Designing a helical binder for the mixed greasy and charged face of YbeY

How does a small protein hold a surface that is greasy in the middle and charged around the edges? That is the problem posed by the endoribonuclease YbeY from Acetobacteraceae. Its site offers a nonpolar patch that includes Leu84, Val74 and Ile112. Around it lie basic residues (Arg41, Arg83, Arg87) and acidic ones (Glu37, Glu107, Asp110), so a binder must bury oil and match charge along the same stretch. Every structure and every verdict below is a prediction model's view of the interface, not a laboratory measurement.

Target, YbeY: MEPPSSTGHIRKQDVAGPEDSPLSVTLVPQGQPDAPEILVRDRGWRCHVHDPEKIVWRALAACTEYGGLPGTVVLATDREVRRLNARHRGRNKPTNVLTFDPPPGYEGGDIILALETVLREARRAGRPVANHLAHLVVHGSLHLAGYDHHHPGEACEMEMLEARLLSRLGVPNPWKPHA

The starting binder is a 74-residue minibinder. Its first helix does most of the work: Leu4 and Leu8 cover the greasy patch, acids near the start of the chain face the target's arginines, and Arg12 and Arg14 face its acids.

Starting binder: MDELEVILMFNRLRRFIKKQAELNPEIKKEVKEGDSEIEVLKEFDKIFKKYFPELYEEYKYYADQIIEWYKKNR

Backbone model:
């Protein structure tokens, strides 16, 4: 199971090396003090996804124009997400992704993903797990940036933005019917 | 409280202190590396008391829970 955009083993770099244009500057903070921490809490992530940290970084990089970076992204389990969800949102069931805004006066929110739910959703949709992971990181990042989908107009705007950002990652639009 | 909540709370404190140390050289000089999470939080306590007294109660809320977890699980 391989993301469509990840076959870079031929040492051929993307032709898009730095250009003279200011707009070609890398938008991803690399090694900066504000860089997110990515925590892999269960080995199952590595069993199902090659280099999950890289996928998370690429997804976060795609979102930087639309909001700040999270402080932490946690690749967790259904159990961990269920416990957080019950304690902080009053729901006693797993969800695929959970986000926390930072407390007042602090910076960086958190994005937490639930392995087993992500795997089930990817299987049901016929999607590579890596692509589903990228989608959920984009989704969580947009939530932290203030987008939401509680109303039809907002949901449409968010889905269109998600599709565009995923396209930059080589990830097919998740709302298109699969053939 | 479980381990993931402790990790998230601790990370929030570390990010705050790291940011303040970047903005204020006096804080940077006073932030010492600790050999353990508890020792790091002792250093944070000094920084919050001295430089951010208006945030000290919120800091203590997080710090006390983190310390309690580490005493129980280490």
């Amino acid at each position: 199971m391989e993301p469509p955009s990840s076959t870079g083993h031929i040492r051929k770099q993307d032709v898009a090396g730095p250009e003279d244009s200011p707009l070609s500057v890398t938008l991803v903070p690399q090694g900066q003090p504000d860089a997110p921490e990515i925590l892999v809490r269960d080995r199952g992530w590595r069993c199902h996804v090659h280099d999950p940290e890289k996928i998370v970084w690429r997804a976060l990089a795609a979102c930087t124009e639309y909001g700040g970076l999270p402080g932490t992204v946690v690749l967790a389990t259904d159990r961990e997400v269920r416990r957080l969800n019950a304690r902080h949102r009053g729901r006693n069931k797993p969800t695929n992704v959970l986000t926390f805004d930072p407390p007042p006066g602090y910076e960086g929110g958190d994005i937490i993903l639930a392995l087993e739910t992500v795997l089930r959703e990817a299987r049901r949709a016929g999607r590579p797990v890596a692509n589903h992971l990228a989608h959920l990181v984009v989704h969580g990042s947009l939530h932290l940036a203030g987008y939401d989908h509680h109303h039809p107009g907002e949901a449409c705007e968010m889905e269109m933005l998600e599709a565009r950002l995923l396209s930059r990652l080589g990830v097919p639009n998740p709302w298109k019917p699969h053939a | 409280m479980d381990e993931l909540e402790v990790i998230l709370m601790f990370n929030r404190l570390r990010r705050f202190i790291k940011k303040q140390a970047e903005l204020n050289p006096e804080i940077k000089k006073e932030v010492k590396e600790g050999d353990s999470e508890i020792e790091v939080l002792k250093e944070f306590d000094k920084i919050f008391k001295k430089y951010f007294p208006e945030l000290y109660e919120e800091y203590k809320y997080y710090a006390d829970q983190i310390i309690e977890w580490y005493k129980k699980n280490r």

What happens when three polar positions change together, as N11H/R15K/E58D? In helix 1, Asn11 hydrogen-bonds to the target's Glu37, while Arg15 packs on Gly71 and hydrogen-bonds to the backbone of Gly71 and Glu107. In helix 4, Glu58 only grazes Pro103 and Pro104.

Result: This design is inferior by the score, and the start remains the running best. His11 keeps the Glu37 bond and adds packing on Glu37 and Leu39. Lys15 holds Gly71 but trades Glu107 for the backbone of Ala35, and Asp58 loses its slight contact. The contacts do not show which swap is to blame.

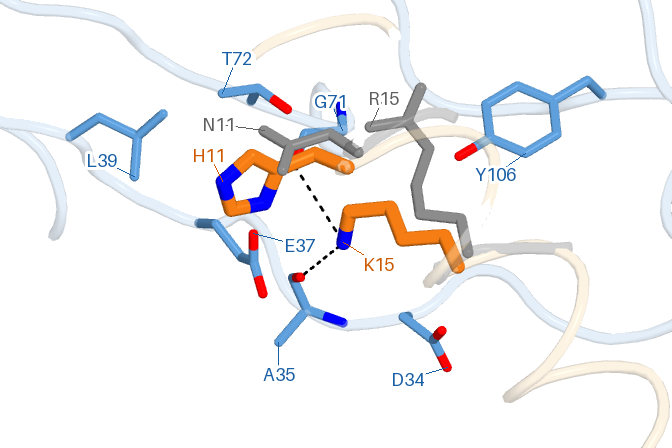
Close-up of N11H and R15K, with the old side chains gray, the new ones orange and the target's Asp34, Ala35, Glu37, Leu39, Gly71, Thr72 and Tyr106 blue. Here and below, any dashes link polar atoms that lie close in one sampled model; a bond that most other predictions lack is treated as absent in the text.

Does a slightly larger greasy side chain matter in helix 3? The swap is V40I, at a position where Val40 has no lasting contact with the target.

Result: The design comes out level with the running best, which stays as it was. Ile40 finds no steady partner either, and Arg12 loses its packing on Pro103 as the pose moves. A swap this far from the target plausibly has little to change.

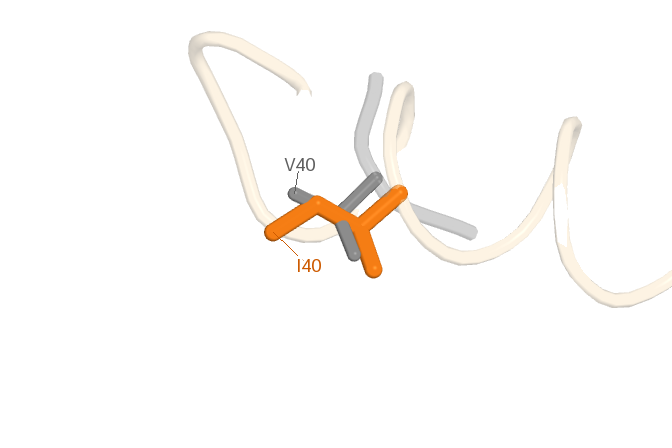
Close-up of V40I, with no target residue near enough to be drawn.

Can the middle of the greasy patch take a polar residue? The swap is L8N, in helix 1, where Leu8 packs on Thr72, Asp110 and Ile112.

Result: Far inferior by the score, so Leu8 stays. The model no longer settles on a pose it trusts, and the new contacts cannot be read. Asparagine is polar and probably a poor filler for a nonpolar pocket.

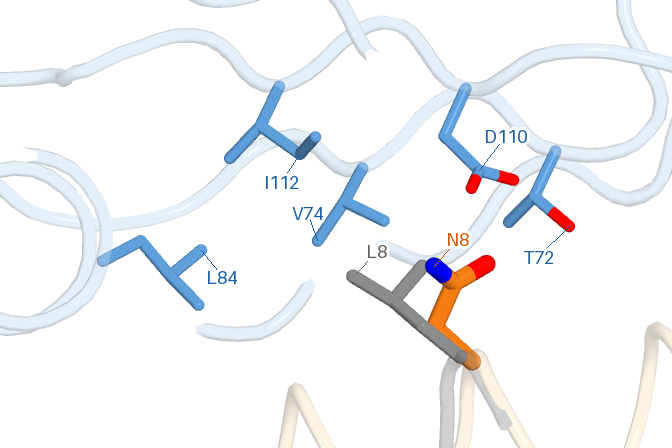
Close-up of L8N laid onto the earlier pose, with the target's Thr72, Val74, Leu84, Asp110 and Ile112.

What does E5D/L55H/W69Y do? Glu5, in helix 1, packs on Leu84 and Arg87, forms a salt bridge with Arg87 and hydrogen-bonds to His88. Leu55 and Trp69, both in helix 4, have no steady contact.

Result: This design is superior by the score, and all three swaps carry forward. The shorter Asp5 keeps the salt bridge, the His88 bond and the Leu84 packing, but not the packing on Arg87. His55 just reaches Pro104, and Tyr69 touches nothing steadily. The gain belongs to the trio, since no swap is tested alone.

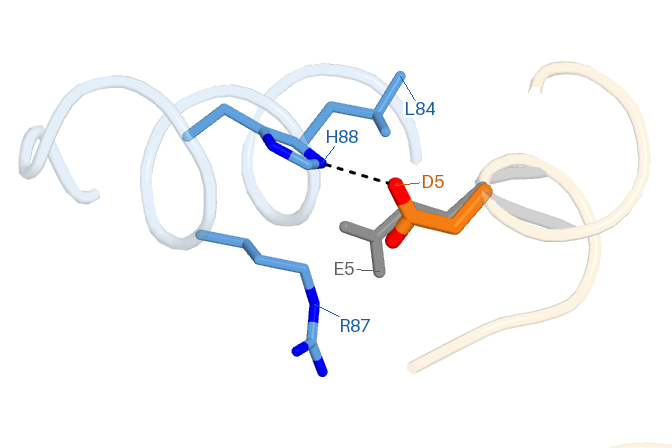
Close-up of E5D, with the target's Leu84, Arg87 and His88.

What if the charge at position 12 is reversed, with R12E? In helix 1 of the new running best, Arg12 packs on Pro103 and Tyr106 and forms a salt bridge with Asp110.

Result: Far inferior, and Arg12 is kept. No trustworthy pose emerges. The likely reason is charge: glutamate would set one acid against another at Asp110.

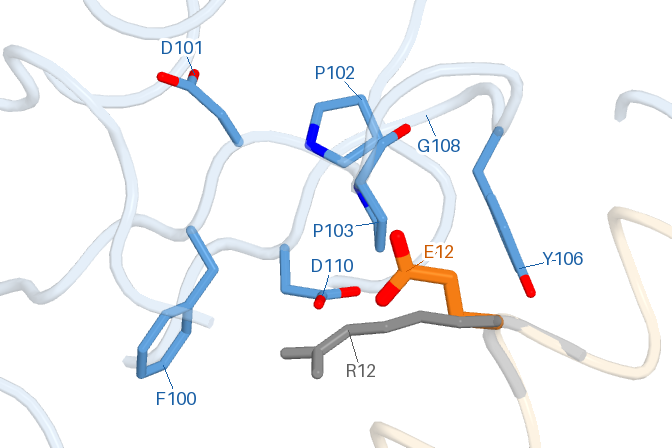
Close-up of R12E laid onto the earlier pose, with the target's Phe100, Asp101, Pro102, Pro103, Tyr106, Gly108 and Asp110.

Could position 5 work as a greasy contact instead of a charged one? The swap is D5V; Asp5 packs on Leu84, bridges to Arg87 and hydrogen-bonds to His88.

Result: The design falls far below the running best, and Asp5 stays. Val5 only brushes Leu84, and both polar links vanish. Phe16 and Phe48 gain packing on Leu27, and Lys19 a bond to the backbone of Gln32, but Leu4, Arg15 and Tyr62 each lose a contact. Valine has no charge to offer Arg87, which probably costs more than the new packing returns.

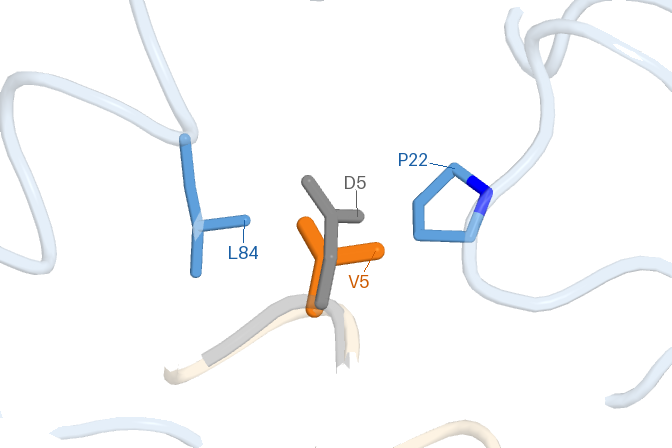
Close-up of D5V, with the target's Pro22 and Leu84.

How does F16L/E37K/E58M fare? Phe16, in helix 1, packs on Gly105 and Tyr106. Glu37, in helix 3, touches nothing steadily, and Glu58, in helix 4, makes only slight contact with Pro103 and Tyr106.

Result: Level by the score, so none of the three is adopted. Leu16 keeps Tyr106 but drops Gly105, and Lys37 stays free. Met58 now packs on Gly105 and Tyr106, and its backbone hydrogen-bonds to Tyr106. Gains and losses may offset each other, but the swaps cannot be separated.

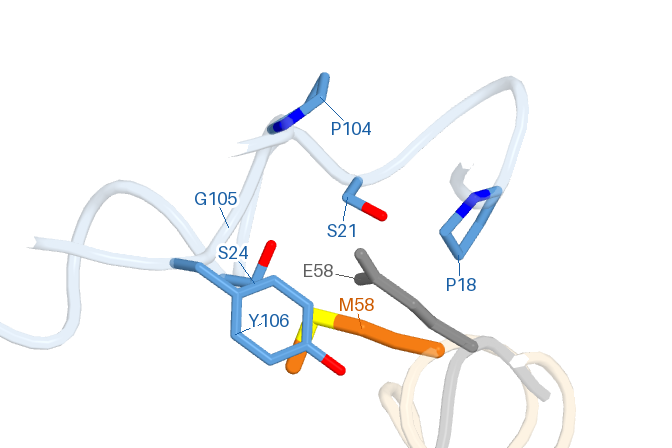
Close-up of E58M, with the target's Pro18, Ser21, Ser24, Pro104, Gly105 and Tyr106.

Is histidine a fair substitute for lysine at position 19? The swap is K19H, in helix 1, where Lys19 packs on Glu107 and forms a salt bridge with it.

Result: Inferior by the score; Lys19 remains. His19 still packs on Glu107 and hydrogen-bonds to it, but the salt bridge is gone. Histidine is often uncharged near neutral pH, so a weaker charge match is a reasonable explanation.

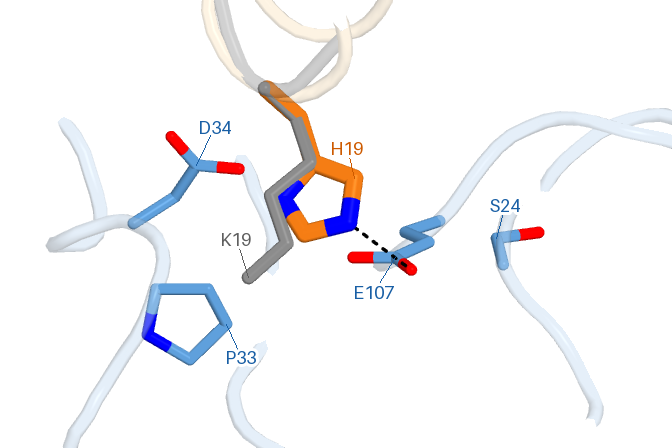
Close-up of K19H, with the target's Ser24, Pro33, Asp34 and Glu107.

What follows from L4I/L8P/R14K, all in helix 1? Leu4 packs on Val74, Glu80 and Leu84; Leu8 on Leu84, Phe100, Asp110 and Ile112; Arg14 forms a salt bridge with Glu37.

Result: Far inferior, and all three are dropped. The model reaches no dependable pose. Proline commonly disrupts helices and is a likely contributor, though the combination leaves the share of each swap open.

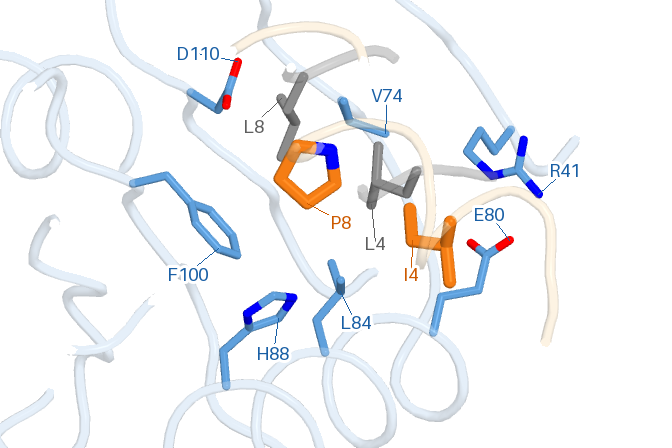
Close-up of L4I and L8P, with the target's Arg41, Val74, Glu80, Leu84, His88, Phe100 and Asp110.

Would a greasy side chain suit position 58 by itself? The swap is E58I, in helix 4, where Glu58 only skims Pro103 and Tyr106.

Result: Superior by the score, and Ile58 joins the running best. It packs firmly on both residues. His55 now packs on Gly105, while Arg12 loses its packing on Tyr106 and Asn11 a bond to Thr72; Arg15 trades the backbone of Glu107 for that of Gly71. A nonpolar side chain probably suits proline and tyrosine better than a charged one.

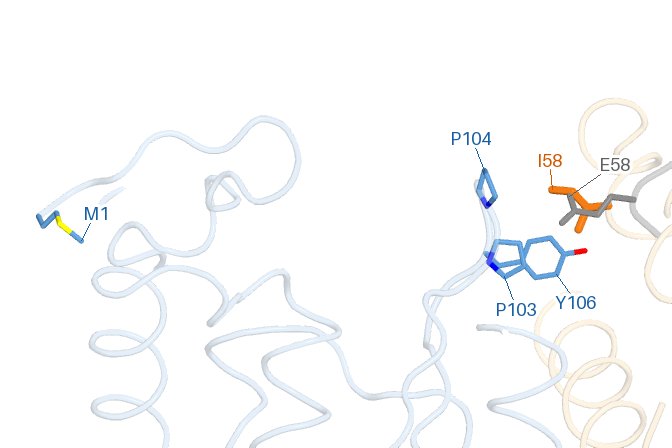
Close-up of E58I, with the target's Met1, Pro103, Pro104 and Tyr106.

Does the length of the acid at position 2 matter? The swap is D2E, in the loop before helix 1, where Asp2 packs on Arg83 and forms a salt bridge with it.

Result: The two designs score alike, and Asp2 stays. Glu2 keeps both contacts, as expected when the negative charge is preserved.

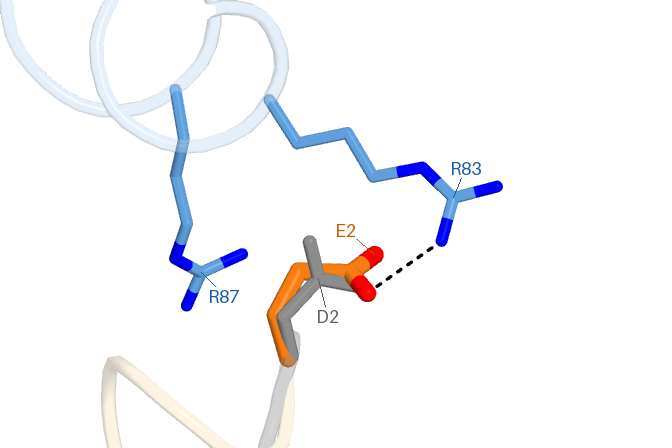
Close-up of D2E, with the target's Arg83 and Arg87.

And the acid next door? The swap is E3D, at the start of helix 1, where Glu3 forms a salt bridge with Arg41.

Result: Again there is no real difference, and Glu3 is retained. Asp3 loses Arg41, perhaps because it is shorter. In partial exchange, the backbone of Asp2 hydrogen-bonds to Arg41, and Asp5 packs on Arg87 and His88.

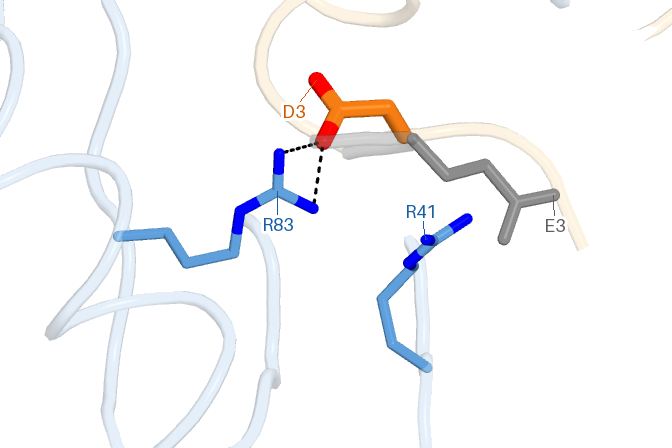
Close-up of E3D, with the target's Arg41 and Arg83.

Can an aromatic ring replace the arginine at position 12? The swap is R12Y; in the current running best, Arg12 makes a salt bridge with Asp110.

Result: Far inferior, despite a longer contact list. Tyr12 packs on Pro102, Pro103, Tyr106 and Asp110 and hydrogen-bonds to Asp110. Yet Leu13 loses Tyr106, Arg14 its salt bridge with Glu37, and Arg15 the backbone of Gly71. Arg12 stays; its positive charge seems worth more here than extra packing.

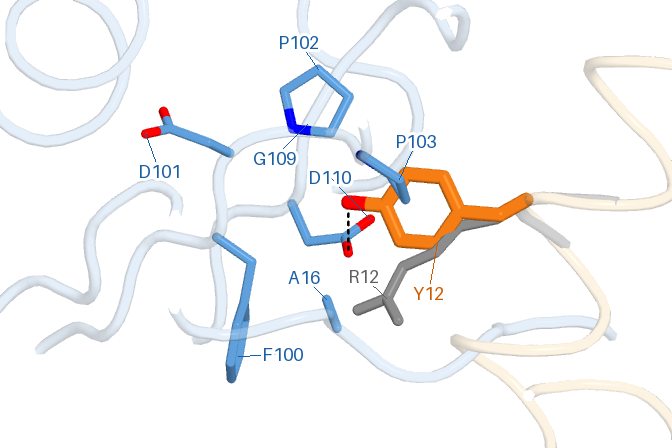
Close-up of R12Y, with the target's Ala16, Phe100, Asp101, Pro102, Pro103, Gly109 and Asp110.

Is the histidine at position 55 doing anything special? The swap is H55N, in helix 4, where His55 packs on Gly105.

Result: No meaningful change, so His55 stays. Asn55 gives up that packing and hydrogen-bonds to the backbone of Pro104 instead, one modest contact for another.

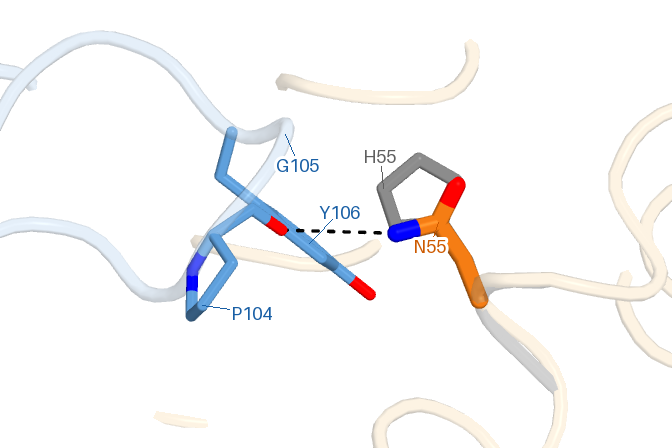
Close-up of H55N, with the target's Pro104, Gly105 and Tyr106.

How much side chain does position 7 need? The swap is I7A, in helix 1, where Ile7 lies lightly against Leu39 and Arg41.

Result: Inferior by the score, and Ile7 is kept. Ala7 only grazes Pro18 and Arg41. Leu4, Asn11 and Arg15 pick up contacts elsewhere, but these do not rescue the design. The smaller side chain probably covers too little nonpolar surface.

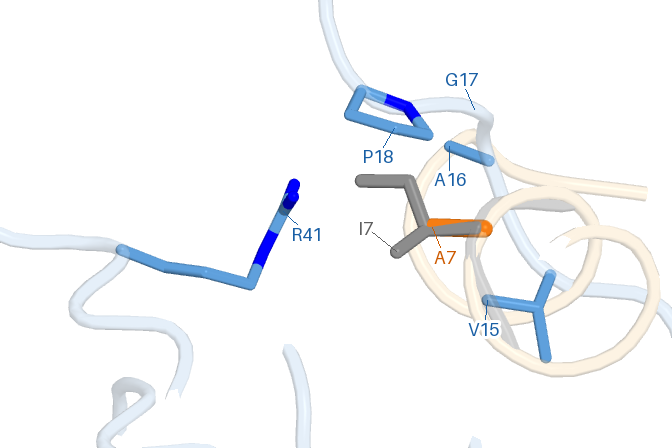
Close-up of I7A, with the target's Val15, Ala16, Gly17, Pro18 and Arg41.

Should position 11 be polar or greasy? The swap is N11L, in helix 1, where Asn11 hydrogen-bonds to Glu37.

Result: Superior by the score, and Leu11 is carried forward. It gives up the hydrogen bond but packs on Leu27 and Glu37. Glu3 also gains packing on Leu23 and hydrogen bonds to Ser24 and its backbone. Leucine beside leucine is a sound nonpolar match, which may explain the gain.

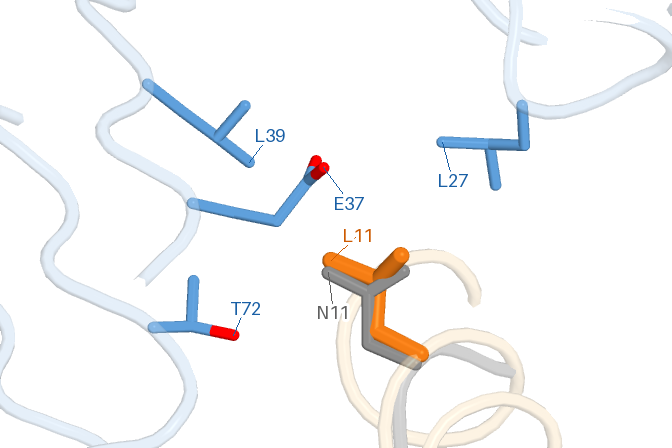
Close-up of N11L, with the target's Leu27, Glu37, Leu39 and Thr72.

What about bulk and lost charge together, in V6W/I7F/K18N, all in helix 1? Val6 lies near Leu23. Ile7 now packs on Leu23, Val25 and Leu27. Lys18 forms a salt bridge with Asp34 and hydrogen-bonds to the backbone of Gln32.

Result: Far inferior, and nothing is carried over. The binder takes up a different pose, in which Trp6 and Asn18 have no steady contact and Phe7 packs only on Leu39. Larger aromatics may not fit where Val6 and Ile7 sit, but the lost lysine charge is an equally open explanation.

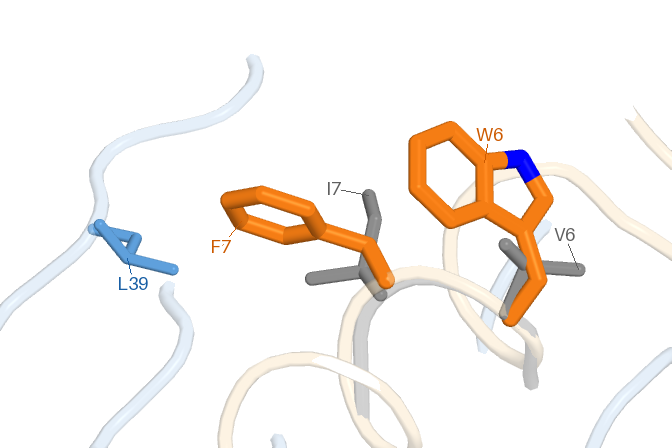
Close-up of V6W and I7F, with the target's Leu39.

Can the greasy contacts be reshaped with L4I/L11F/Y69Q? Leu4 packs on Val74, Glu80 and Leu84, and Leu11 on Leu27 and Glu37, both from helix 1. Tyr69, in helix 4, packs on Pro22 and Leu23.

Result: Far inferior, and the running best stands. Ile4 packs on Arg41, Glu80, Leu84 and Ile112, and Phe11 on Glu37 and Leu39, but Gln69 touches nothing steadily. Glu3 loses Leu23 and Ser24. Polar glutamine is a weak replacement for an aromatic ring on proline and leucine, though the drop cannot be pinned on it alone.

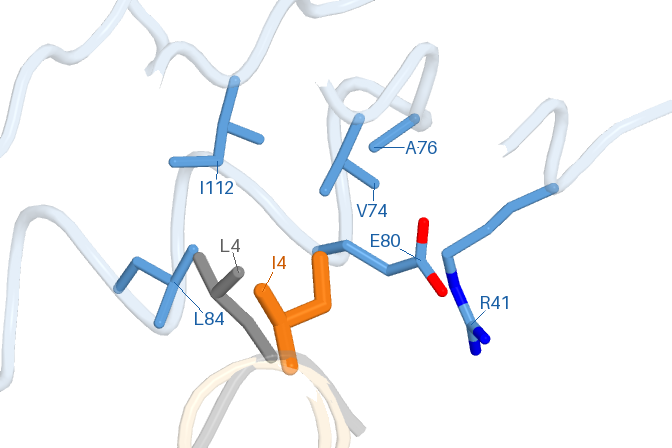
Close-up of L4I, with the target's Arg41, Val74, Glu80, Leu84, Ala76 and Ile112.

The overall best is therefore the design carrying E5D/N11L/L55H/E58I/W69Y, which is far superior to the start by the score.

Final binder: MDELDVILMFLRLRRFIKKQAELNPEIKKEVKEGDSEIEVLKEFDKIFKKYFPEHYEIYKYYADQIIEYYKKNR

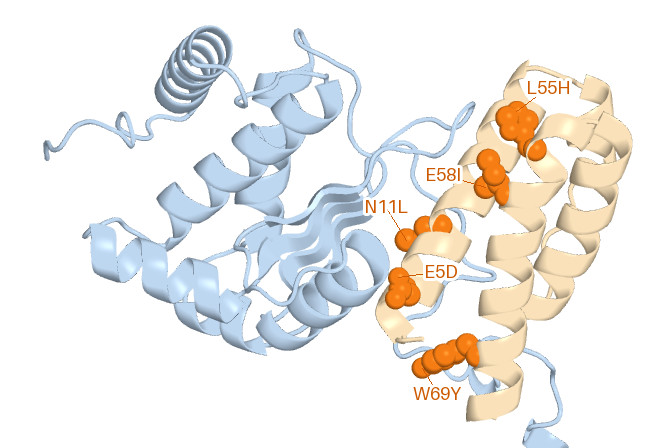
The whole final complex, with the target pale blue, the binder pale orange and the side chains that differ from the start shown as orange spheres.

What does this target want from a binder? The predictions favor a first helix that alternates grease with well-placed charge. Leu8 should stay nonpolar, since asparagine alone is heavily penalized. Position 7 favors isoleucine over the smaller alanine, and position 11 favors leucine over asparagine. Bulkier aromatics at 7 and 11 appear only in failing combinations, so they call for caution, not a ban.

Charge matters most at two places. Position 12 needs arginine facing Asp110: neither an acid nor a tyrosine replaces it. Position 5 needs an acid facing Arg87 and His88; valine fails, while the choice between aspartate and glutamate is never isolated. Lysine at 19, facing Glu107, is preferred to histidine. At positions 2 and 3 either acid serves about equally well.

In helix 4, isoleucine at 58 suits Pro103 and Tyr106 better than glutamate, and position 55 accepts histidine or asparagine. The main things to avoid are polar groups in the greasy center, reversed or missing charge opposite Asp110 and Arg87, and judging a swap by its number of contacts alone. All of this is computed guidance, and whether any of these designs really binds remains unknown.